Target, a DUF982 domain-containing protein from Rhizobiaceae: MNTTIWDANVEVKKECVDHFDVIRNPREALAYLLSQWPEGKGASHANAKRACLGALAGTNTNAEARAAFEFAAREAGILRRN

Starting antibody Fv: VH: QVQLQESGPGLVKPSETLSLTCTVSGFSLDDPFLHWVRQAPGKGLEWLGVILYDGRTNYNTPFTSRLTISVDTSKNQFSLKLSSVTAADTAVYYCARSDVYYNVHWGQGTLVTVSS VL: EIVLTQSPDFQSVTPKEKVTITCRASQSVGNNLHWYQQKPDQSPKLLIKHASTLQSGIPSRFSGSGSGTDFTLTINSLEAEDAATYYCQQSYSNPFTFGQGTKLEIK

This is the structural model for those sequences.
């Protein structure tokens, strides 16, 4: 399944700026993982990249990609909490 | 300078396995989506499947029992095996590469004829 | 599976005329709809990606529009070299699918 829209968006904070980017699908998540991730990338960042690539290729579900991205954002300290 | 080149036998006997290799140059296989697409003579394009750099695959439903796509990143190659072929599998076979931004490159295509 | 239906199947056109080719998807694909040109004995050539983004090296007489289920490829002033078969292709969900093709000939 190669979907482009998540049921619930993930909001992430830009470093040194008090506002959030809205991430709506695996393609947007990959762009963020590749270009805007804070230093100290680890296993969760790599896993999020892998899951989002899989979602675009149809080898992973959209839900798996969202969960992996959310987890990596939480570990990196950039996930918006409600 | 990205190039893809299909190679393999142009003639395959019915019931045997069609086997093709795509050699990719000008970029790493670590990130791209690698596709096989075919076109029967005088017909439209048919997507067969995709493989990722880590070996994960997704096949078009009619082919799931007969199709195997594999990748060898050390050789910058990926391959197609289609078992139990019939005349209906006669086509030009294309390899293609895409990425997350939909930058796409196609091979030249190779005709495979299934005939006794 | 998402079915892409193109119209027309075939068109014979005088040079410098405007050509419009449509593609209708059986369900929404957002903007994940791409246009290819294919000449005899050649591989497909990407013209437009994501509904409207013209590819580098493609003449500006080509343009694309639409979203969701209804998409259009336009050639504003047809050149002789534009004689080819045109395909739409969706990358929204697997299996990726192509339209049946539209063959353009030059009078």
């Amino acid at each position: 399944m190669n979907t482009t829209i998540w049921d619930a968006n993930v909001e992430v904070k830009k470093e040194c700026v008090d506002h959030f980017d809205v991430i709506r699908n695996p393609r947007e998540a990959l762009a963020y993982l590749l270009s805007q991730w804070p230093e100290g990338k680890g296993a969760s960042h790599a896993n999020a990249k892998r899951a989002c690539l899989g979602a675009l290729a149809g080898t992973n579900t959209n839900a798996e990609a969202r969960a992996a991205f959310e987890f990596a954002a939480r570990e990196a300290g950039i996930l918006r909490r409600n | 300078q990205v190039q893809l080149q299909e190679s393999g036998p142009g003639l395959v006997k019915p019931s045997e396995t069609l086997s093709l290799t795509c050699t990719v140059s000008g970029f790493s296989l670590d990130d791209p989506f690698l596709h096989w697409v075919r076109q029967a003579p005088g017909k439209g394009l048919e997507w067969l499947g995709v493989i990722l750099y880590d070996g994960r695959t997704n096949y078009n439903t009619p082919f799931t029992s007969r199709l195997t796509i594999s990748v060898d990143t050390s050789k910058n190659q990926f391959s197609l095996k289609l078992s139990s072929v019939t005349a209906a599998d006669t086509a030009v076979y294309y390899c293609a590469r895409s990425d997350v931004y939909y930058n796409v490159h196609w091979g030249q295509g190779t005709l495979v004829t299934v005939s006794s | 599976e998402i079915v892409l239906t193109q119209s027309p199947d075939f068109q014979s056109v005088t040079p410098k005329e405007k050509v419009t080719i449509t593609c209708r998807a059986s369900q929404s694909v957002g903007n994940n709809l791409h246009w290819y040109q294919q000449k005899p004995d050649q591989s497909p050539k990407l013209l437009i990606k994501h509904a409207s983004t013209l590819q580098s090296g493609i003449p500006s007489r080509f343009s694309g529009s639409g979203s969701g289920t209804d998409f259009t490829l336009t050639i504003n002033s047809l050149e002789a070299e534009d004689a080819a078969t045109y395909y739409c292709q969706q990358s929204y969900s697997n299996p990726f699918t192509f339209g049946q093709g539209t063959k353009l000939e030059i009078k």

The site comprised two helical stretches of the target, Arg27 to Ser35 and Lys49 to Ala57, the following loop through Asn60, and the N-terminal Met1 to Thr4. Binder residues are marked HC (heavy chain) or LC (light chain), and unmarked residues belong to the target. Numbering is sequential along each chain. All structures and outcomes here were computed, and no affinity was measured.

The first variant combined HC Arg56 to Ser, LC His50 to Glu and LC Phe96 to Ser. The arginine had lain against Arg50 and Thr59, hydrogen bonding to Asn60 and the Arg50 backbone; the histidine had grazed Arg27, and the phenylalanine Asn2. Model output: impaired binding. No reliable pose emerged. Losing the arginine's contacts was a plausible cause, though not an isolated one.

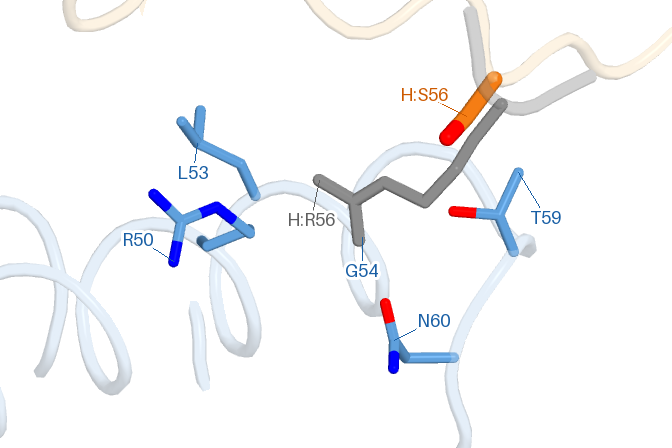
HC Arg56 to Ser, with the old side chain gray, the new one orange, and target Arg50, Leu53, Gly54, Thr59 and Asn60 blue. Each close-up shows one of several predicted models, with close polar atoms joined by dashes; the text counts only contacts that most of the models share.

HC Tyr53 to His changed a CDR-H2 residue with no consistent target contact. The predicted call: no difference. Histidine made no lasting contact either, which probably explained the tolerance.

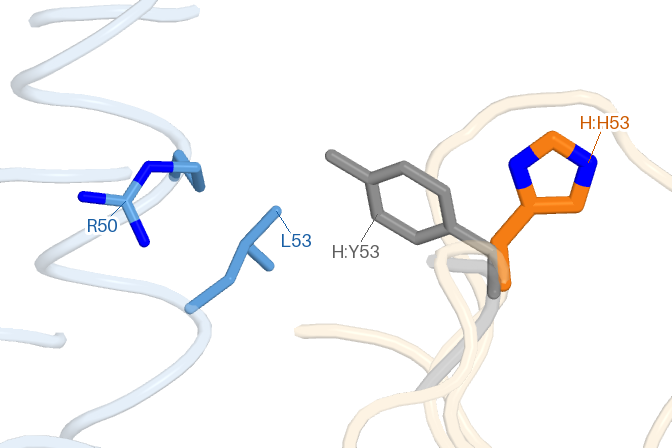
HC Tyr53 to His, with target Arg50 and Leu53.

HC Asn58 to Asp replaced a CDR-H2 amide that hydrogen bonded to the Gly58 backbone. Placed in the best design so far, it seemed unfavorable to predicted binding. The complex could not be modelled with confidence. Aspartate lacks the amide's hydrogen bond donor, which a backbone carbonyl here may have required.

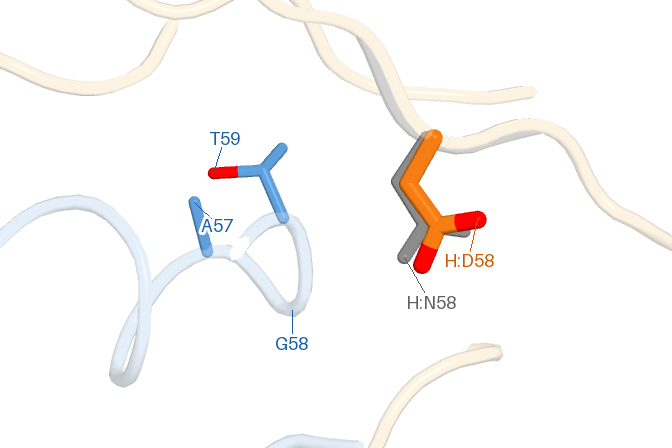
HC Asn58 to Asp, laid onto the earlier design's pose, with target Ala57, Gly58 and Thr59.

HC Tyr53 to Gln exchanged the ring, which had no regular partner on the target, for a flexible amide. Predicted verdict: improved binder, carried forward. Glutamine also found no partner, while HC Val100 traded contact with Leu56 for Arg27. These contacts did not explain the gain.

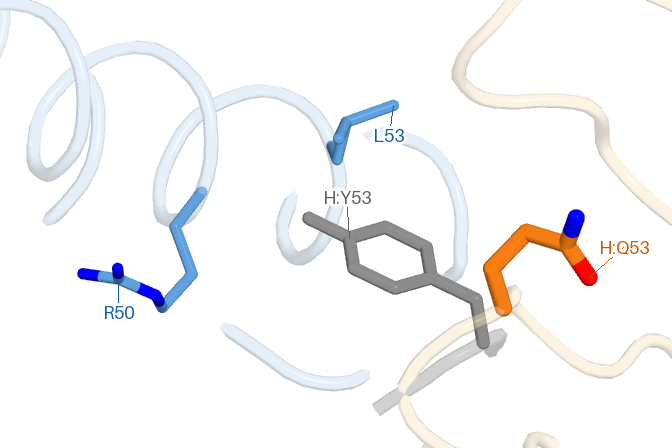
HC Tyr53 to Gln, with target Arg50 and Leu53.

HC Asp54 to Glu, HC Val100 to Phe and LC Tyr92 to His came together. The aspartate had grazed Arg50, the CDR-H3 valine had rested on Arg27 and Leu30, and the CDR-L3 tyrosine had touched Thr3 and Thr4, its backbone bonding to Thr3. Relative to the best design so far, the set weakened the predicted association. Glutamate still grazed Arg50, and phenylalanine additionally reached Ala31, Leu34 and Leu56. Histidine bonded to Thr3 but left Thr4, while HC Leu52 lost Leu53 and LC Asn32 lost its bond to Thr3. These losses may have outweighed the added hydrophobic contact.

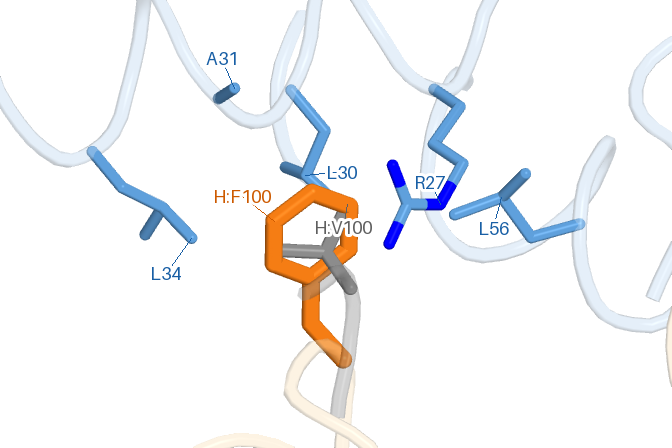
HC Val100 to Phe, with target Arg27, Leu30, Ala31, Leu34 and Leu56.

HC Leu52 to Trp enlarged a CDR-H2 side chain seated against Leu53 and Ala57. Model output: greatly impaired binding. No dependable pose was obtained; the indole was probably too bulky to fit so close to the helix.

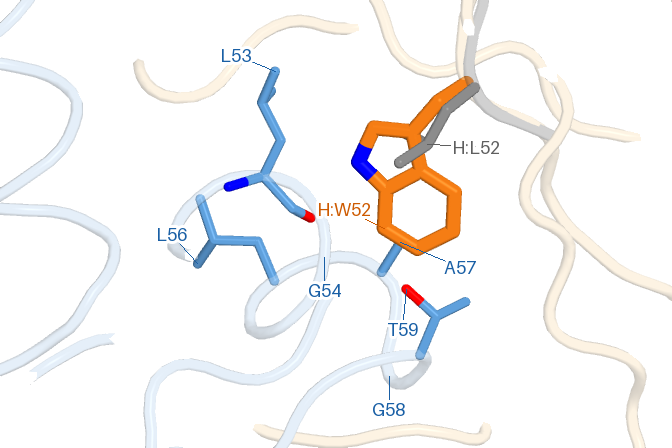
HC Leu52 to Trp, laid onto the earlier design's pose, with target residues including Leu53 and Ala57.

The next variant joined HC Arg56 to His, LC Tyr92 to Asp and LC Asn94 to Lys. The arginine had engaged Arg50, Thr59 and Asn60, the tyrosine Thr3 and Thr4, and the asparagine the backbones of Met1 and Ala57. The predicted call: far worse. The binder's placement was uncertain. Disturbing hydrogen bonds on both chains may have been responsible, but no single replacement could be blamed.

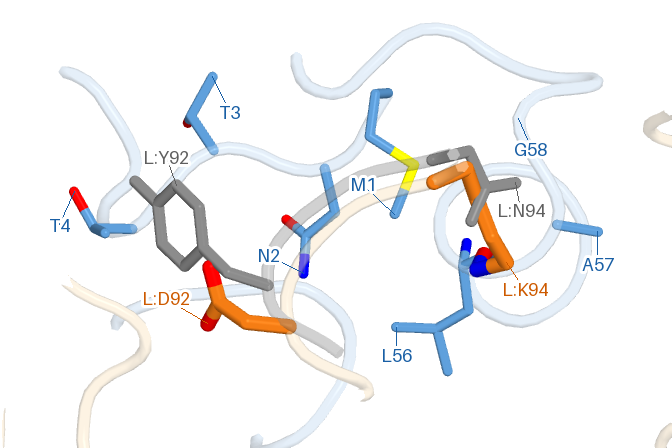
LC Tyr92 to Asp and LC Asn94 to Lys, with target Met1 to Thr4 and Leu56 to Gly58.

HC Thr57 to Tyr altered a CDR-H2 residue that only brushed Thr59. It seemed inconsequential for modelled binding. Tyrosine made the same marginal contact, suggesting that its ring stayed outside the interface.

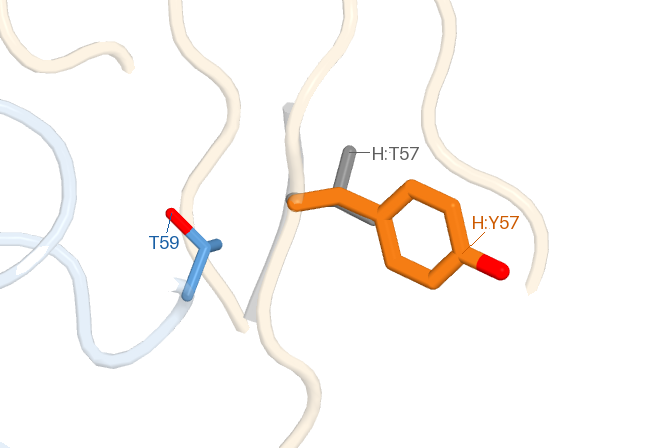
HC Thr57 to Tyr, with target Thr59.

LC Asn94 to Thr replaced the CDR-L3 amide bonded to the Met1 and Ala57 backbones. Predicted verdict: greatly improved binder, carried forward. Threonine gave up those bonds and settled against Ala57. HC Asn58 gained a bond to the Ala57 backbone, and LC Asn31 and LC Asn32 gained bonds to Arg27. The compact, methyl-bearing side chain may have suited the alanine and let neighboring loops seat better.

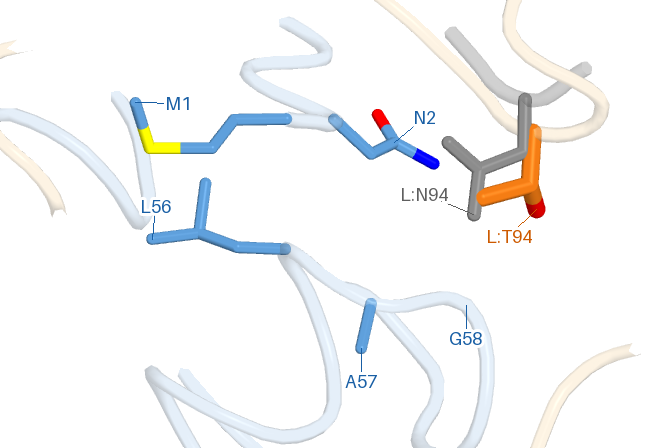
LC Asn94 to Thr, with target Met1, Asn2, Leu56, Ala57 and Gly58.

HC Arg56 to Glu reversed the charge of the CDR-H2 residue spanning Arg50, Thr59 and Asn60. Relative to the best design so far, it sharply weakened the predicted association. Glutamate kept only Thr59. HC Asp54 gained a salt bridge to Arg50, but HC contacts with Leu53, Arg27 and Ala31 were lost. Arginine's reach and hydrogen bond donors were probably what this site needed.

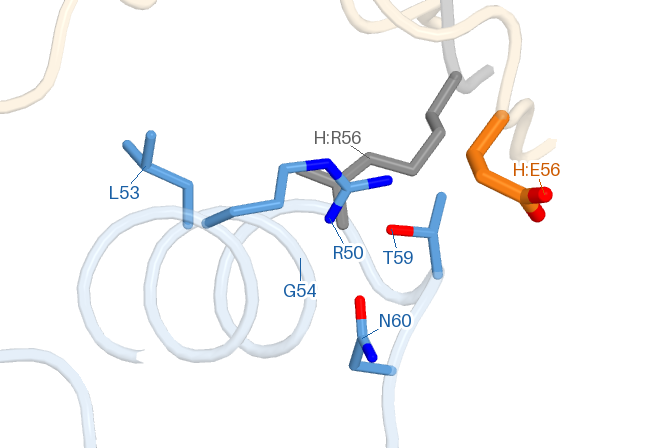
HC Arg56 to Glu, with target residues including Arg50, Thr59 and Asn60.

LC Tyr92 to Glu changed the residue lying on Thr3 and Thr4 and sharing a backbone bond with Thr3. Model output: essentially unaltered binding, so tyrosine stayed. Glutamate hydrogen bonded to Met1, Thr3 and Thr4, while LC Ser93 lost Asn2. The new bonds perhaps only repaid the cost of removing the ring and drawing a carboxylate out of water.

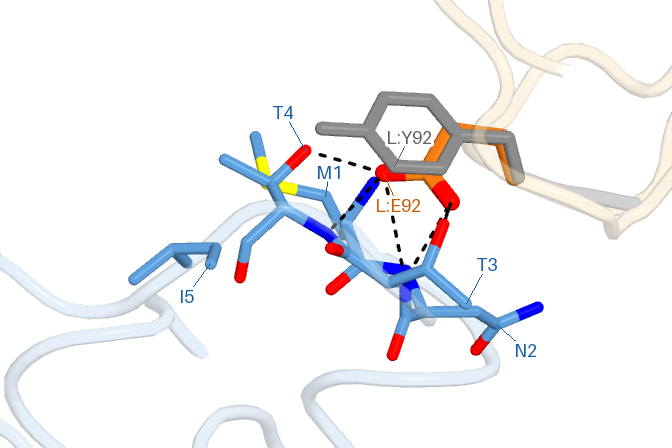
LC Tyr92 to Glu, with target Met1 to Ile5.

HC Thr57 to His revisited the position at the edge of Thr59. The predicted call: no difference. Histidine, like tyrosine, merely skimmed Thr59, consistent with a peripheral role.

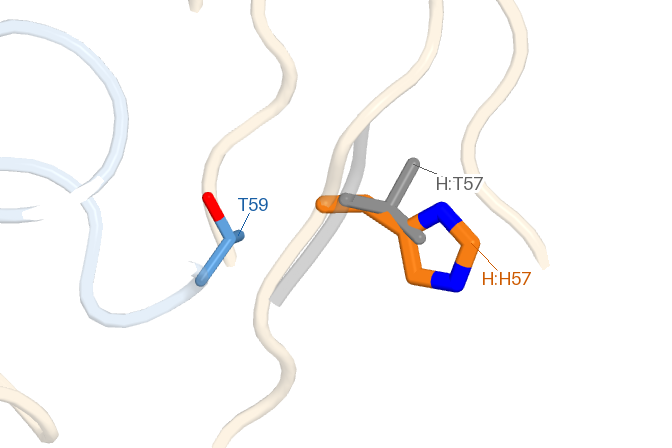
HC Thr57 to His, with target Thr59.

HC Pro32 to Ala and HC Phe33 to Leu, both in CDR-H1, accompanied LC Tyr92 to Glu. The proline had made no stable contact, the phenylalanine had covered Leu53, Leu56 and Ala57, and the tyrosine had met Thr3 and Thr4. The combination seemed favorable to predicted binding and was carried forward. Alanine grazed Leu53, leucine kept Leu53 and Ala57, and HC Val100 took up Leu56. Glutamate bonded to Thr3 and, through its backbone, to Met1 and Asn2. HC Asp31 lost Leu53 and LC Ser93 lost Asn2. Since the glutamate alone had been neutral, a better CDR-H1 fit probably contributed, though the individual shares were unresolved.

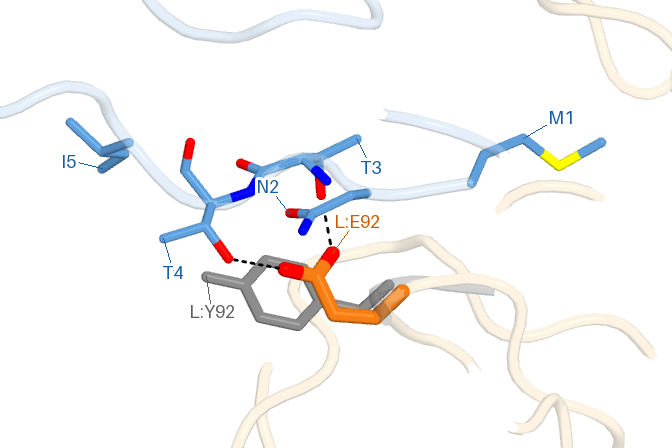
LC Tyr92 to Glu in the combined variant, with target Met1 to Ile5.

HC Asp31 to Lys, LC Ser91 to Asn and LC Ser93 to Ala followed. The CDR-H1 aspartate had formed a salt bridge with Lys49, and the serines had brushed Asn2 and Met1, respectively. Predicted verdict: equivalent binder, not retained. Lysine lay against Leu34, the asparagine's backbone bonded to Asn2, and alanine still brushed Met1. HC Val50 gained Ala57 as LC Thr94 lost it. The new contacts may have offset the missing salt bridge.

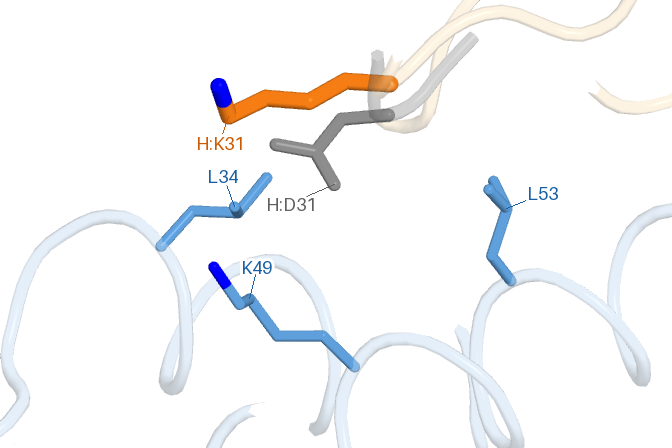
HC Asp31 to Lys, with target Leu34, Lys49 and Leu53.

HC Asp99 to Val changed a CDR-H3 residue without persistent target contact. Relative to the best design so far, it weakened the computed association. Valine likewise stayed clear; HC Val100 lost Leu56 and LC Thr94 lost Ala57, which HC Val50 gained. The aspartate may have supported the loop's shape, but the contacts left the cause open.

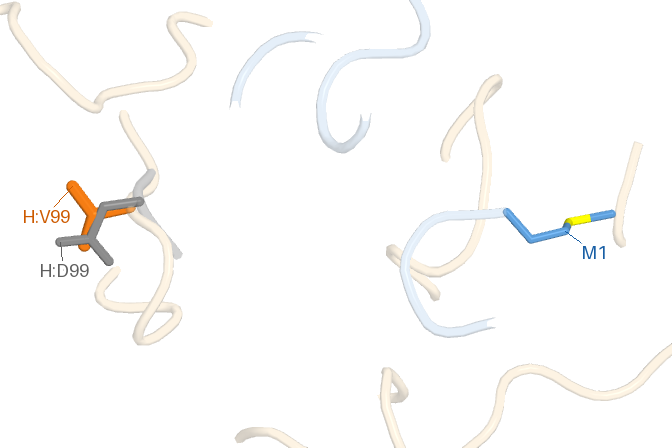
HC Asp99 to Val, with target Met1.

LC Asn32 to Glu replaced a CDR-L1 residue hydrogen bonded to Arg27. Model output: essentially unaltered binding. Glutamate formed a salt bridge with Arg27 and touched Thr3, so a charged partner apparently served no better than the neutral amide, which was kept.

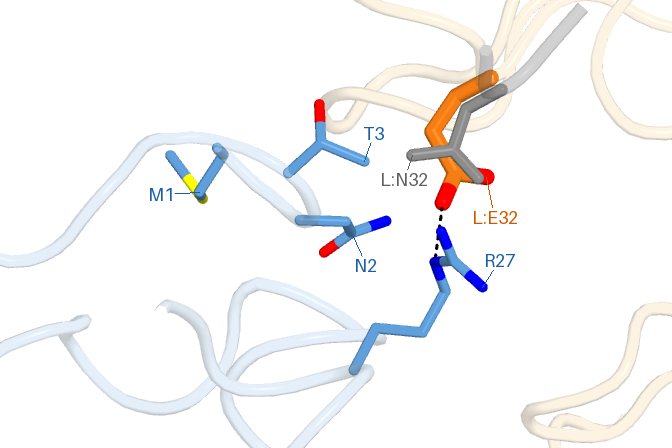
LC Asn32 to Glu, with target Met1, Asn2, Thr3 and Arg27.

LC Ser91 to Val changed a CDR-L3 residue in faint contact with Asn2. The predicted call: no difference, and serine remained. Valine's contact was equally faint, suggesting that this side chain mattered little. LC Thr94 lost Ala57 without evident cost.

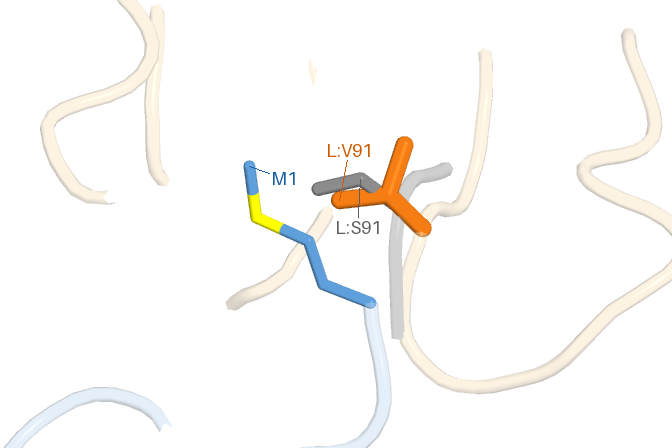
LC Ser91 to Val, with target Met1.

HC Leu52 to Thr, HC Asp54 to Pro and HC Asp99 to Tyr were combined. The leucine had sat on Leu53 and Ala57, HC Asp54 had grazed Arg50, and HC Asp99 had lacked a regular partner. The set seemed strongly unfavorable to predicted binding. The pose shifted: threonine bonded to Thr59, proline made no lasting contact, and tyrosine reached Leu34. HC Arg56 left Arg50 for a salt bridge with Glu64, and HC Leu33 lost Ala57. Removing the leucine's hydrophobic support may have let the binder slide, though either other replacement could have contributed.

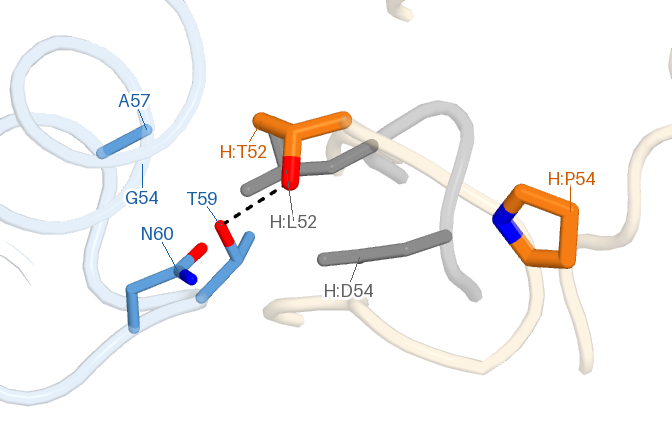
HC Leu52 to Thr and HC Asp54 to Pro, the old binder laid onto the new pose, with target Gly54, Ala57, Thr59 and Asn60.

The best design overall carried HC Pro32 to Ala, HC Phe33 to Leu, HC Tyr53 to Gln, LC Tyr92 to Glu and LC Asn94 to Thr. Its interface was confidently modelled, and its predicted binding ranked far above the start.

Its sequence: VH: QVQLQESGPGLVKPSETLSLTCTVSGFSLDDALLHWVRQAPGKGLEWLGVILQDGRTNYNTPFTSRLTISVDTSKNQFSLKLSSVTAADTAVYYCARSDVYYNVHWGQGTLVTVSS VL: EIVLTQSPDFQSVTPKEKVTITCRASQSVGNNLHWYQQKPDQSPKLLIKHASTLQSGIPSRFSGSGSGTDFTLTINSLEAEDAATYYCQQSESTPFTFGQGTKLEIK

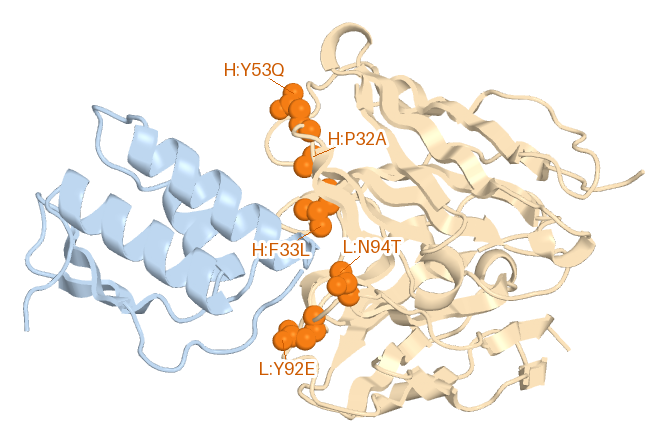
The whole final complex, target pale blue and binder pale orange, with side chains that differ from the start as orange spheres.

For this target, the predictions favored medium-sized hydrophobic side chains against the helices: HC Leu33 and HC Leu52 on Leu53 and Ala57, and HC Val100 on Arg27, Leu30, Ala31 and Leu56. Beside them they favored hydrogen bond donors, with the long HC Arg56 reaching Asn60 and the Arg50 backbone, and neutral HC Asn58 meeting the Ala57 and Gly58 backbones. Compact threonine was preferred at LC 94, though its direct contact with Ala57 appeared dispensable, and glutamine at HC 53, for reasons unclear. Polar LC Asn31, LC Asn32 and LC His50 held Arg27, while either tyrosine or glutamate at LC 92 served the target's N-terminus.

The predictions disfavored acids at HC 56 and HC 58, tryptophan at HC 52, and valine in place of HC Asp99. They favored preserving the fit around Leu53 to Asn60 over simply adding contacts elsewhere.